Side-chain swaps in a minibinder against ribosomal protein uL11

The target is uL11, a protein of the large ribosomal subunit, from Opitutus terrae. The site is a proline-rich loop and the short helices beside it. The structures and binding effects described here are computed, and none was measured.

Target sequence: MAKKIQGYIRLQLPAGAANPAPPVGPALGAQGVNIMAFCKDFNARTKDQNGMILPVVITVYTDKSFTFILKSPPASVLLKKAANIATGSGKPNQDRVGKVTKKQCAEIWKLKKADMNAKDEAAGIKTIAGTARQMGIEVVD

Starting binder, a helical design of 71 residues: SRRMEEMLRAIEMQFYNAMRNGGREGLREMREEIREFLEENRDQFPEFRDELERRMEEMFERFMEEADRRQ

Here is the predicted structure of the unmutated complex.
Amino acid sequence: MAKKIQGYIRLQLPAGAANPAPPVGPALGAQGVNIMAFCKDFNARTKDQNGMILPVVITVYTDKSFTFILKSPPASVLLKKAANIATGSGKPNQDRVGKVTKKQCAEIWKLKKADMNAKDEAAGIKTIAGTARQMGIEVVD
Amino acid sequence: SRRMEEMLRAIEMQFYNAMRNGGREGLREMREEIREFLEENRDQFPEFRDELERRMEEMFERFMEEADRRQ
């Protein structure tokens, strides 16, 4: 038989710092989910994003297994971070805030593609690059 | 502390389910999962990590005794 969805759990969790305390323990425990397995997997997937609070959507199945997806910050937030790294201190003037590469746009698209309806990577990169230009960020090769 | 007690309630639920689903072996597997979590995250709870681990181990022993009575 195919697995049936029992429900969804939506949380915001600090990257790399999930633990059995609320809200995780009560939310997952109420659904019969292995809390330790979730915390371990979430922390492993998110250790590179230290300092971020990440939205997560957990799908719980009737056999008490689970999957989850991480929703990323808005593209504008990710682009501002990428541009600051690419430009150093990020001392802005009013007309320009920084530079990003097409490779960085591709990485942002990959983080965002669960939230986006773009059909392929090339279209996704164009969307991210367009957002960057609307913000005054230069897109370079 | 209040946060430690909340974590222990979640751990107790995990042990209960582990015993129901796998008896003594399920309990041992859950204990190891918790030990791994506490080691990997030892910096998250510096003020009560040692006490949390001690109480988790006591809880494990109580569940092991209960599993024996059910056999």

Each trial modifies the best design so far, called the baseline, and is compared with it.

Trial 1 is Met30Phe + Glu40Ala, and predicted affinity decreases sharply. Both positions lie on the binder's second helix, where Met30 grazes target Asn34 and Met36, and Glu40 grazes target Lys40. The variant cannot be placed reliably. Added bulk or lost charge could be responsible.

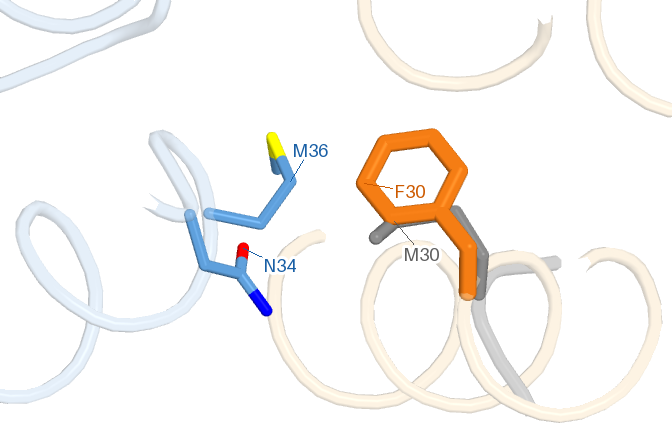
Met30Phe near target Asn34 and Met36, with the old side chain gray, the new one orange and target residues blue. These views use one predicted model apiece and draw its polar contacts as dashes; a bond that most other predictions lack is treated as absent in the text.

Trial 2, Glu40Asp + Phe45Asp, has a strongly negative predicted effect. Binder Phe45, in the loop after the second helix, had rested against target Asn19. Neither aspartate holds a contact, and binder Gln44 loses target Ala17 and Asn19. Replacing a ring with a small charged group may loosen this edge.

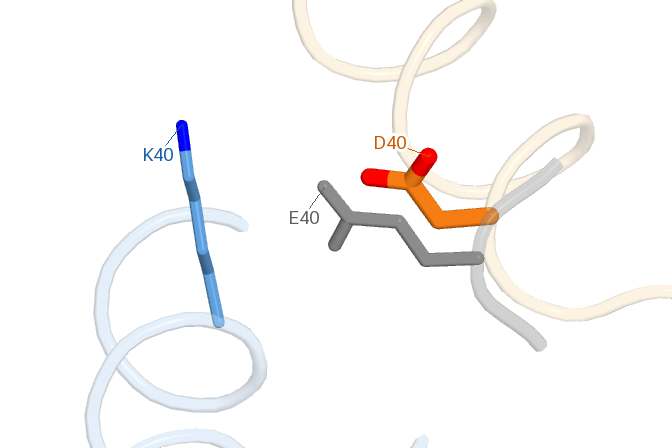
Glu40Asp beside target Lys40.

Trial 3 is Gln14Asp, on the first helix, and predicted affinity increases. Glutamine hydrogen-bonds to the backbone of target Val33 and Ile35. Aspartate bonds to that of Ile35 and Met36 instead, while still lying against Asn34 and Ile35, and binder Phe37 gains target Lys40. A target helix begins here, and its exposed backbone NH groups are natural partners for a carboxylate, which probably explains the gain. Asp14 joins the baseline.

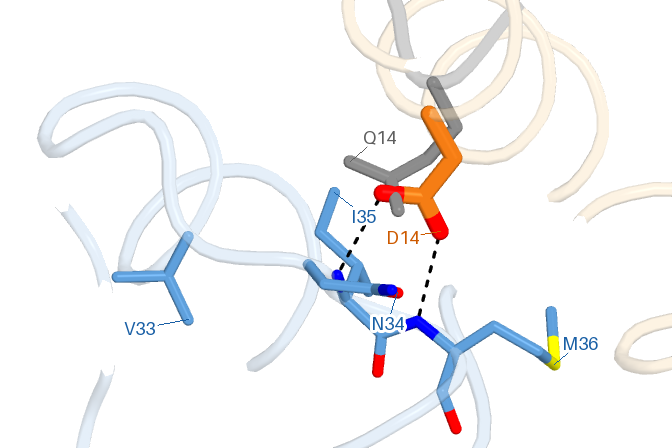
Gln14Asp with target Val33, Asn34, Ile35 and Met36.

With Glu36Trp + Phe37His in trial 4, predicted affinity falls steeply. On the second helix, Glu36 had formed a salt bridge with target Lys40, and Phe37 had nestled among target Ala18, Asn19, Pro20, Met36, Cys39 and Lys40. No dependable binding mode remains. Losing the charge pair or making the ring polar could each do harm.

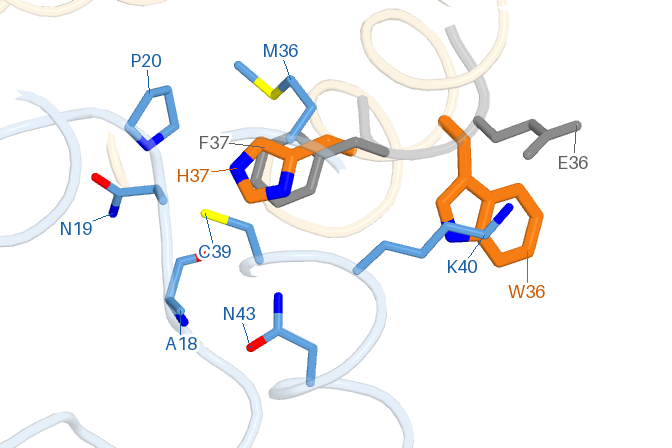
Phe37His and Glu36Trp near target Pro20, Met36, Cys39 and Lys40.

Trial 5 tries Asp14Met, and the predicted effect is strongly negative. Methionine touches target Pro20, Ile35 and Met36 but gives up the backbone hydrogen bonds. Binder Met7 and Phe45 gain contact with target Asn19, yet extra packing apparently cannot replace the polar anchor.

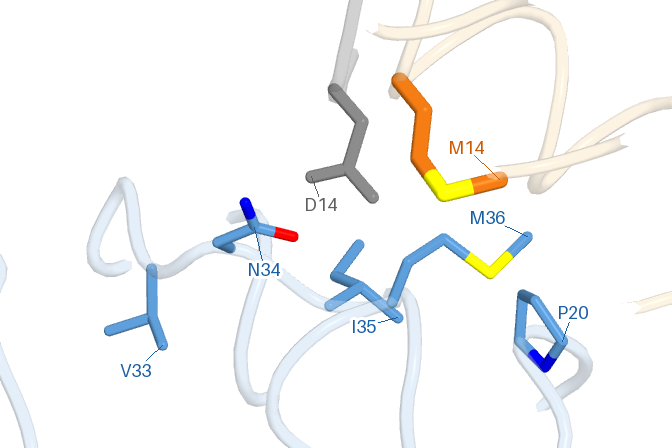
Asp14Met with target Pro20, Ile35 and Met36.

Glu33Lys, trial 6, brings a large decrease in predicted affinity. The glutamate, on the second helix, lies against target Met36, Ala37 and Lys40, whereas the variant's placement is uncertain. Repulsion between the new lysine and target Lys40 is a plausible cause.

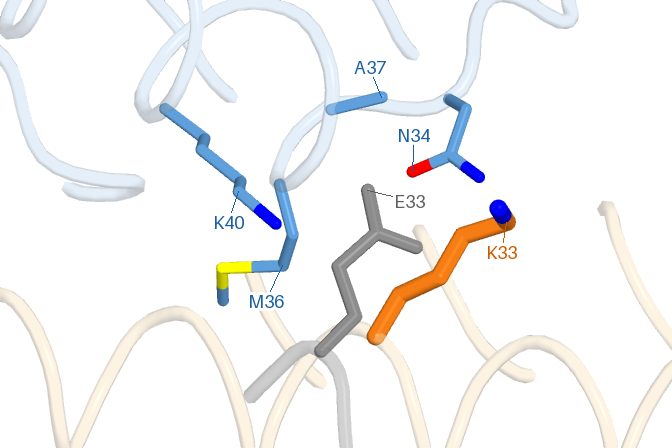
Glu33Lys near target Asn34, Met36, Ala37 and Lys40.

Trial 7 combines Glu6Lys + Glu40Ala + Gln44Asn, with a strongly negative predicted effect. Binder Glu6, on the first helix, had touched target Pro22, while Gln44 met target Ala17 and hydrogen-bonded to Asn19. The model finds no convincing complex, and the charge changes cannot be separated from the shortening at 44.

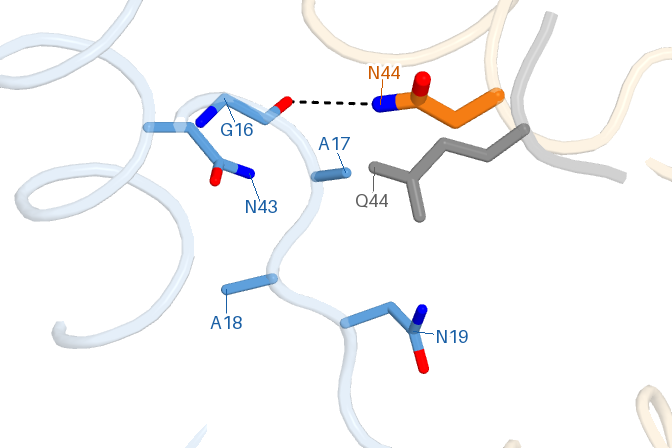
Gln44Asn beside the target loop from Gly16 to Asn19.

In trial 8, Arg3Leu + Glu12Arg + Gln44Arg increases predicted affinity. On the first helix, position 3 only brushes target Asn19 and Ala21, and position 12 stays off the interface, both before and after. Arg44, ending the second helix, trades glutamine's bond to target Asn19 for bonds to the backbone of Ala17 and Ala18. Binder Glu6 also gains target Ala21. Arginine's long reach and donor groups suit exposed loop carbonyls, though its contribution is not isolated. All three swaps carry forward.

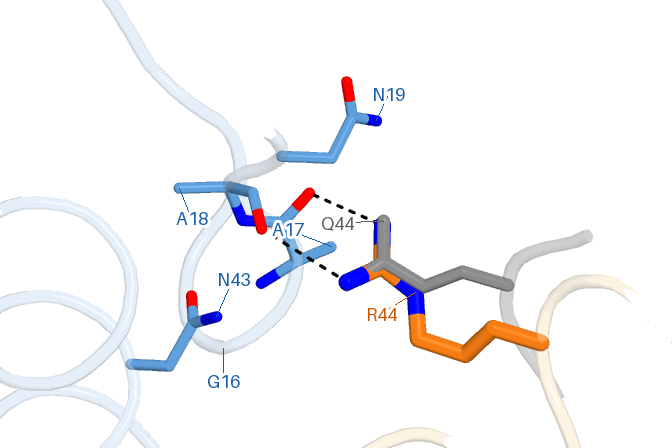
Gln44Arg with target Gly16, Ala17, Ala18 and Asn19.

Trial 9 is Asp14Glu + Arg44Gln, and predicted affinity drops substantially. Glu14 keeps aspartate's contacts, but Gln44 only touches target Ala17, without the backbone bonds. Binder Glu33 loses target Ala37 and Lys40, and a new bond from binder Asn41 to target Asn43 does not compensate. This fits a useful role for Arg44, although the longer acid may also cost something.

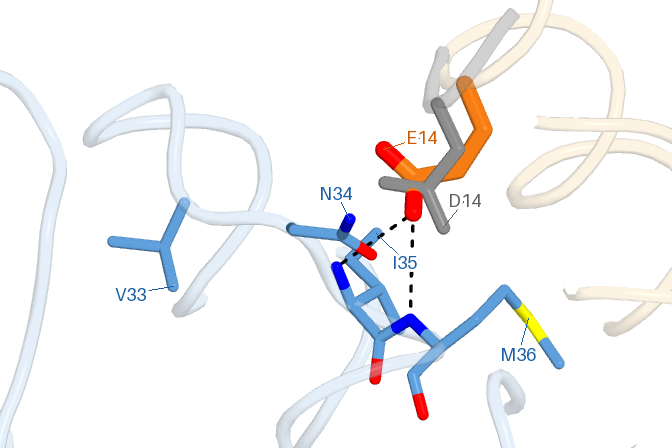
Asp14Glu with target Val33 through Met36.

The predicted effect of trial 10, Glu33Tyr + Phe37Trp + Glu40Pro, is strongly negative. Binder Glu33 had hydrogen-bonded to target Asn34, and Phe37 had filled the patch around target Pro20 and Met36. The variant has no trustworthy docked position. Larger rings may crowd the site, and proline tends to disrupt a helix.

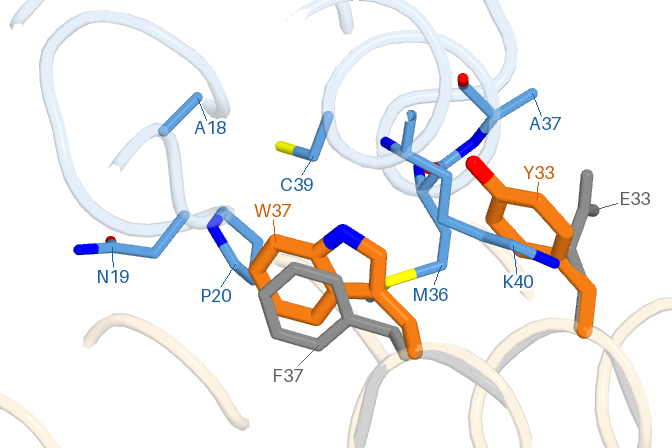
Phe37Trp and Glu33Tyr, overlaid on the baseline pose near target Pro20, Met36 and Lys40.

Trial 11 tests Phe37Arg alone, and predicted affinity decreases greatly. Phenylalanine's packing gives way to an unresolved binding mode. A charged group probably suits the nonpolar surface of target Pro20, Met36 and Cys39 poorly, especially with Lys40 next door.

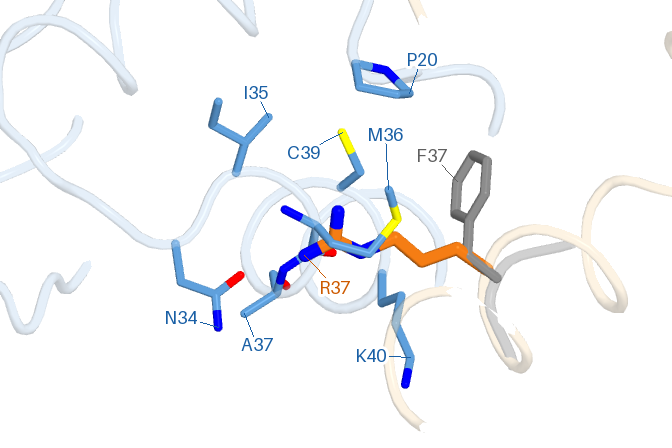
Phe37Arg, overlaid on the baseline pose near target Pro20, Met36, Cys39 and Lys40.

Met59Ala in trial 12 leaves predicted affinity essentially unchanged. The position is on the third helix, and neither residue engages the target. The baseline keeps methionine.

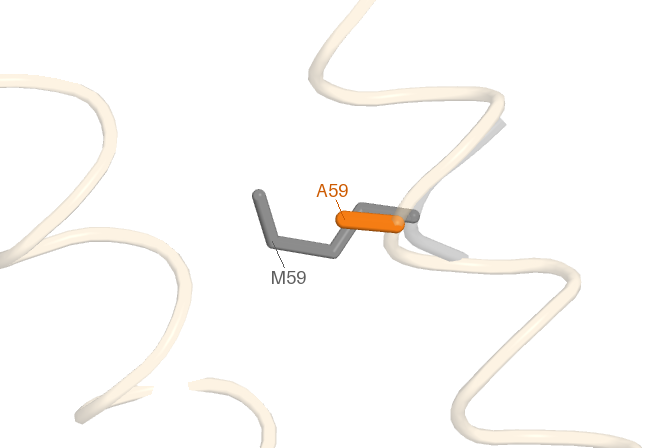
Met59Ala, with no target residue close enough to draw.

Trial 13 is Ala10Gly + Phe45Tyr, and the predicted effect is positive. On the first helix, Gly10 only skims target Pro20 and Ile35, which alanine had pressed against. Tyr45 turns a faint contact with target Asn19 into a hydrogen bond. Binder Met7 gains target Asn19, Ile11 gains Pro20, and Arg44 now bonds to the Gly16 backbone. Meanwhile binder Asp14 loses its packing on target Asn34, and Glu33 loses Ala37 and Lys40. Removing a methyl may let the helix settle closer while the added hydroxyl secures the loop, but neither is tested alone. Both enter the baseline.

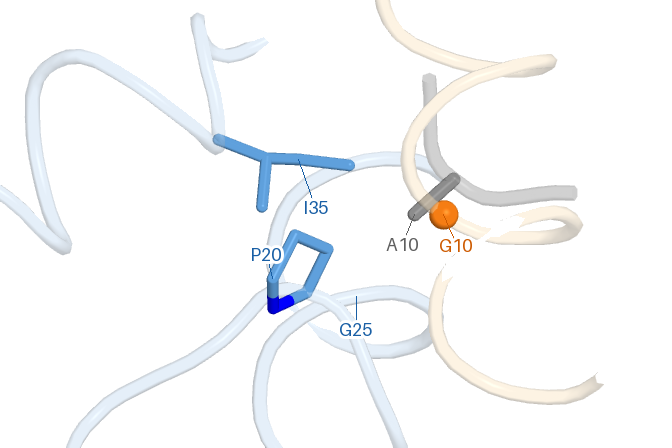
Ala10Gly with target Pro20, Gly25 and Ile35.

For trial 14, Glu6Arg + Gly10Glu + Ile34Thr, predicted affinity decreases sharply. Binder Glu6 had contacted target Ala21 and Pro22, and Ile34, on the second helix, had leaned on target Met36. The modelled complex becomes unreliable. Glutamate may not fit the tight space at 10, and threonine offers less nonpolar surface at 34.

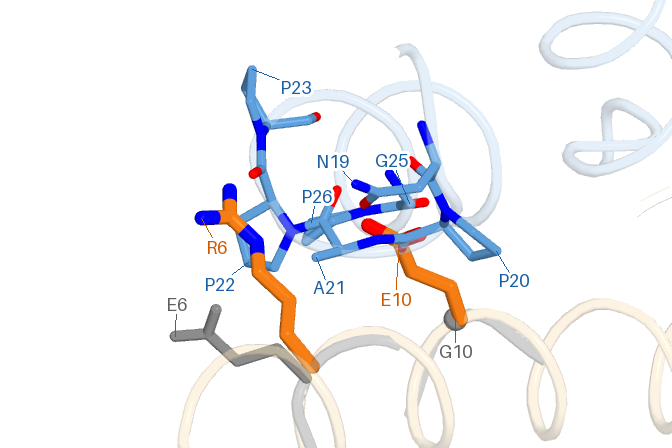
Glu6Arg and Gly10Glu, overlaid on the baseline pose near target Asn19 through Pro23.

Trial 15, Asp14Tyr + Phe37Asn, has a large negative predicted effect. It removes both the carboxylate bonded to the target backbone and the ring beside target Met36, and no clear binding mode emerges. The earlier single swaps suggest either loss could suffice.

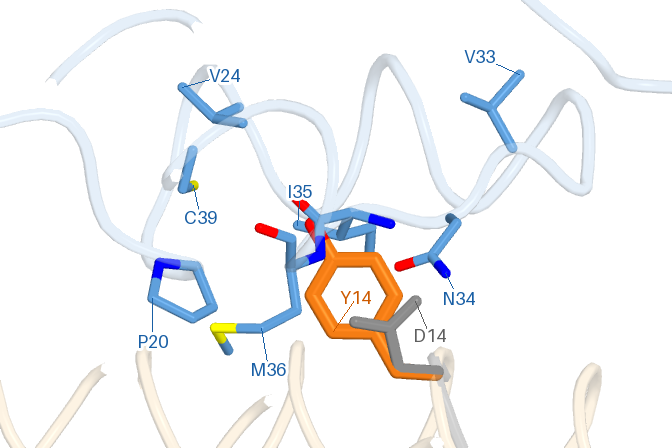
Asp14Tyr, overlaid on the baseline pose near target Pro20, Ile35 and Met36.

Met13Leu + Asp14Glu + Arg44Ser make up trial 16, where predicted affinity falls markedly. Leu13, on the first helix, touches target Gly29 as methionine did, and Glu14 retains the backbone bonds. Ser44, presumably too short, loses target Gly16 and Ala17. Binder Phe37 also loses target Lys40, though Glu33 gains Met36.

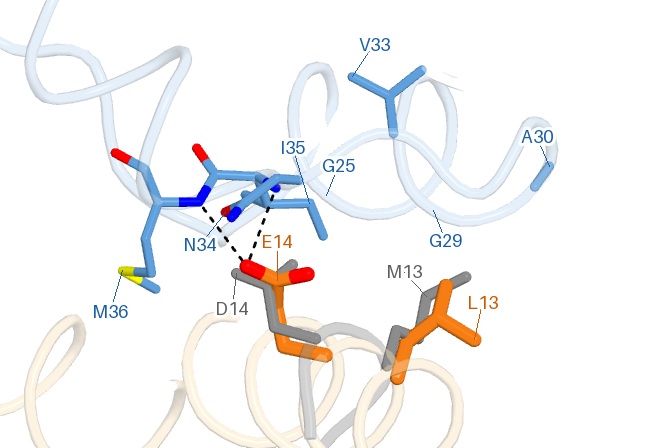
Asp14Glu and Met13Leu with target Gly29, Asn34, Ile35 and Met36.

Trial 17 pairs Leu3Phe + Asp14Glu, and the predicted effect is strongly negative. Phe3 sits more fully against target Asn19 and Ala21, and Glu14 still bonds to the backbone. However, binder Met7 loses target Asn19 and Pro20, and Phe37 loses Lys40. Either larger side chain might nudge the binder out of its fit, even with the hydrogen bonds intact.

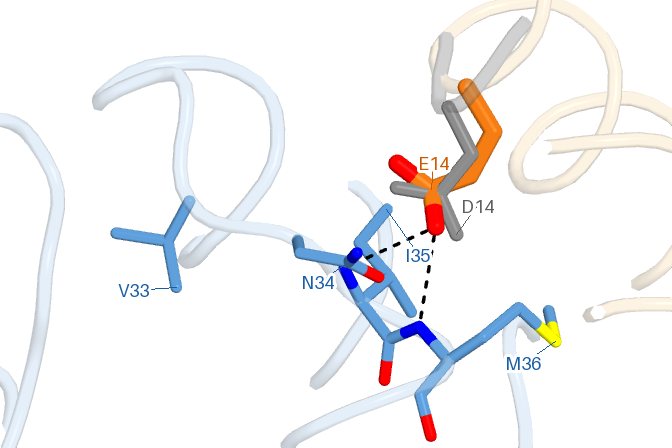
Asp14Glu beside target Asn34, Ile35 and Met36.

In trial 18, Asn17Lys + Ile34Val + Phe37Trp decreases predicted affinity by a wide margin. Binder Asn17, on the first helix, had brushed target Gly29 and Gly32, while Ile34 and Phe37 shared target Met36. None of the replacements keeps a consistent contact, and binder Met13 leaves target Gly29. An oversized ring at 37 is one possible cause.

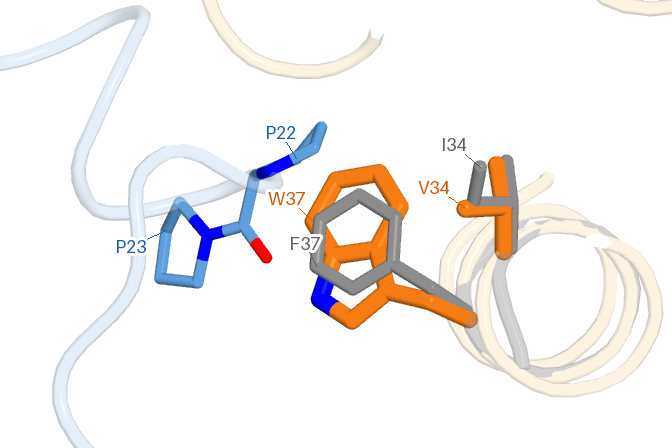
Phe37Trp and Ile34Val, with the baseline binder overlaid on the new pose near target Pro22 and Pro23.

The best design comes from trial 13 and carries Arg3Leu + Ala10Gly + Glu12Arg + Gln14Asp + Gln44Arg + Phe45Tyr. Its predicted affinity is far above the starting binder's, and its interface is modelled with confidence.

Final sequence: SRLMEEMLRGIRMDFYNAMRNGGREGLREMREEIREFLEENRDRYPEFRDELERRMEEMFERFMEEADRRQ

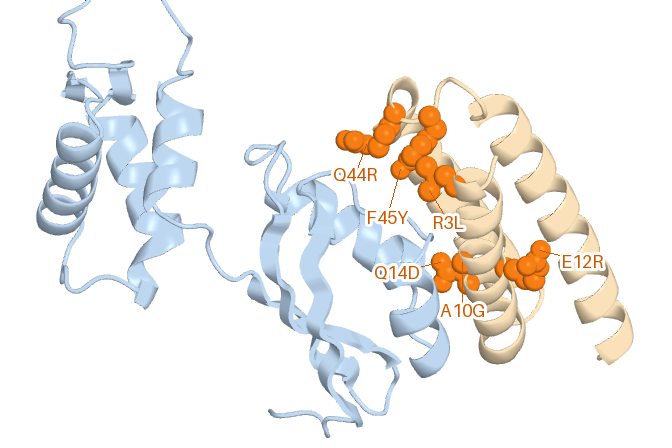
The final complex, with the target pale blue, the binder pale orange and side chains that differ from the start as orange spheres.

For this target, the predictions favor a short acid at binder position 14, bonded to the backbone of target Ile35 and Met36, and phenylalanine at 37, against target Pro20, Met36 and Cys39. They also favor glutamate over lysine at 33. These preferences have support from single swaps. Evidence from combined swaps favors very little bulk at 10, arginine at 44 and tyrosine at 45, the last two hydrogen-bonding to the target loop. Nonpolar binder residues Met7, Ile11, Met13 and Ile34 complete the modelled packing, and Glu36 pairs with target Lys40.

The predictions argue against a nonpolar residue at 14, positive charge near target Lys40, and polar or larger replacements at 37. Glutamate at 14 and shorter side chains at 44 also look unfavorable, though both are tried only alongside other swaps.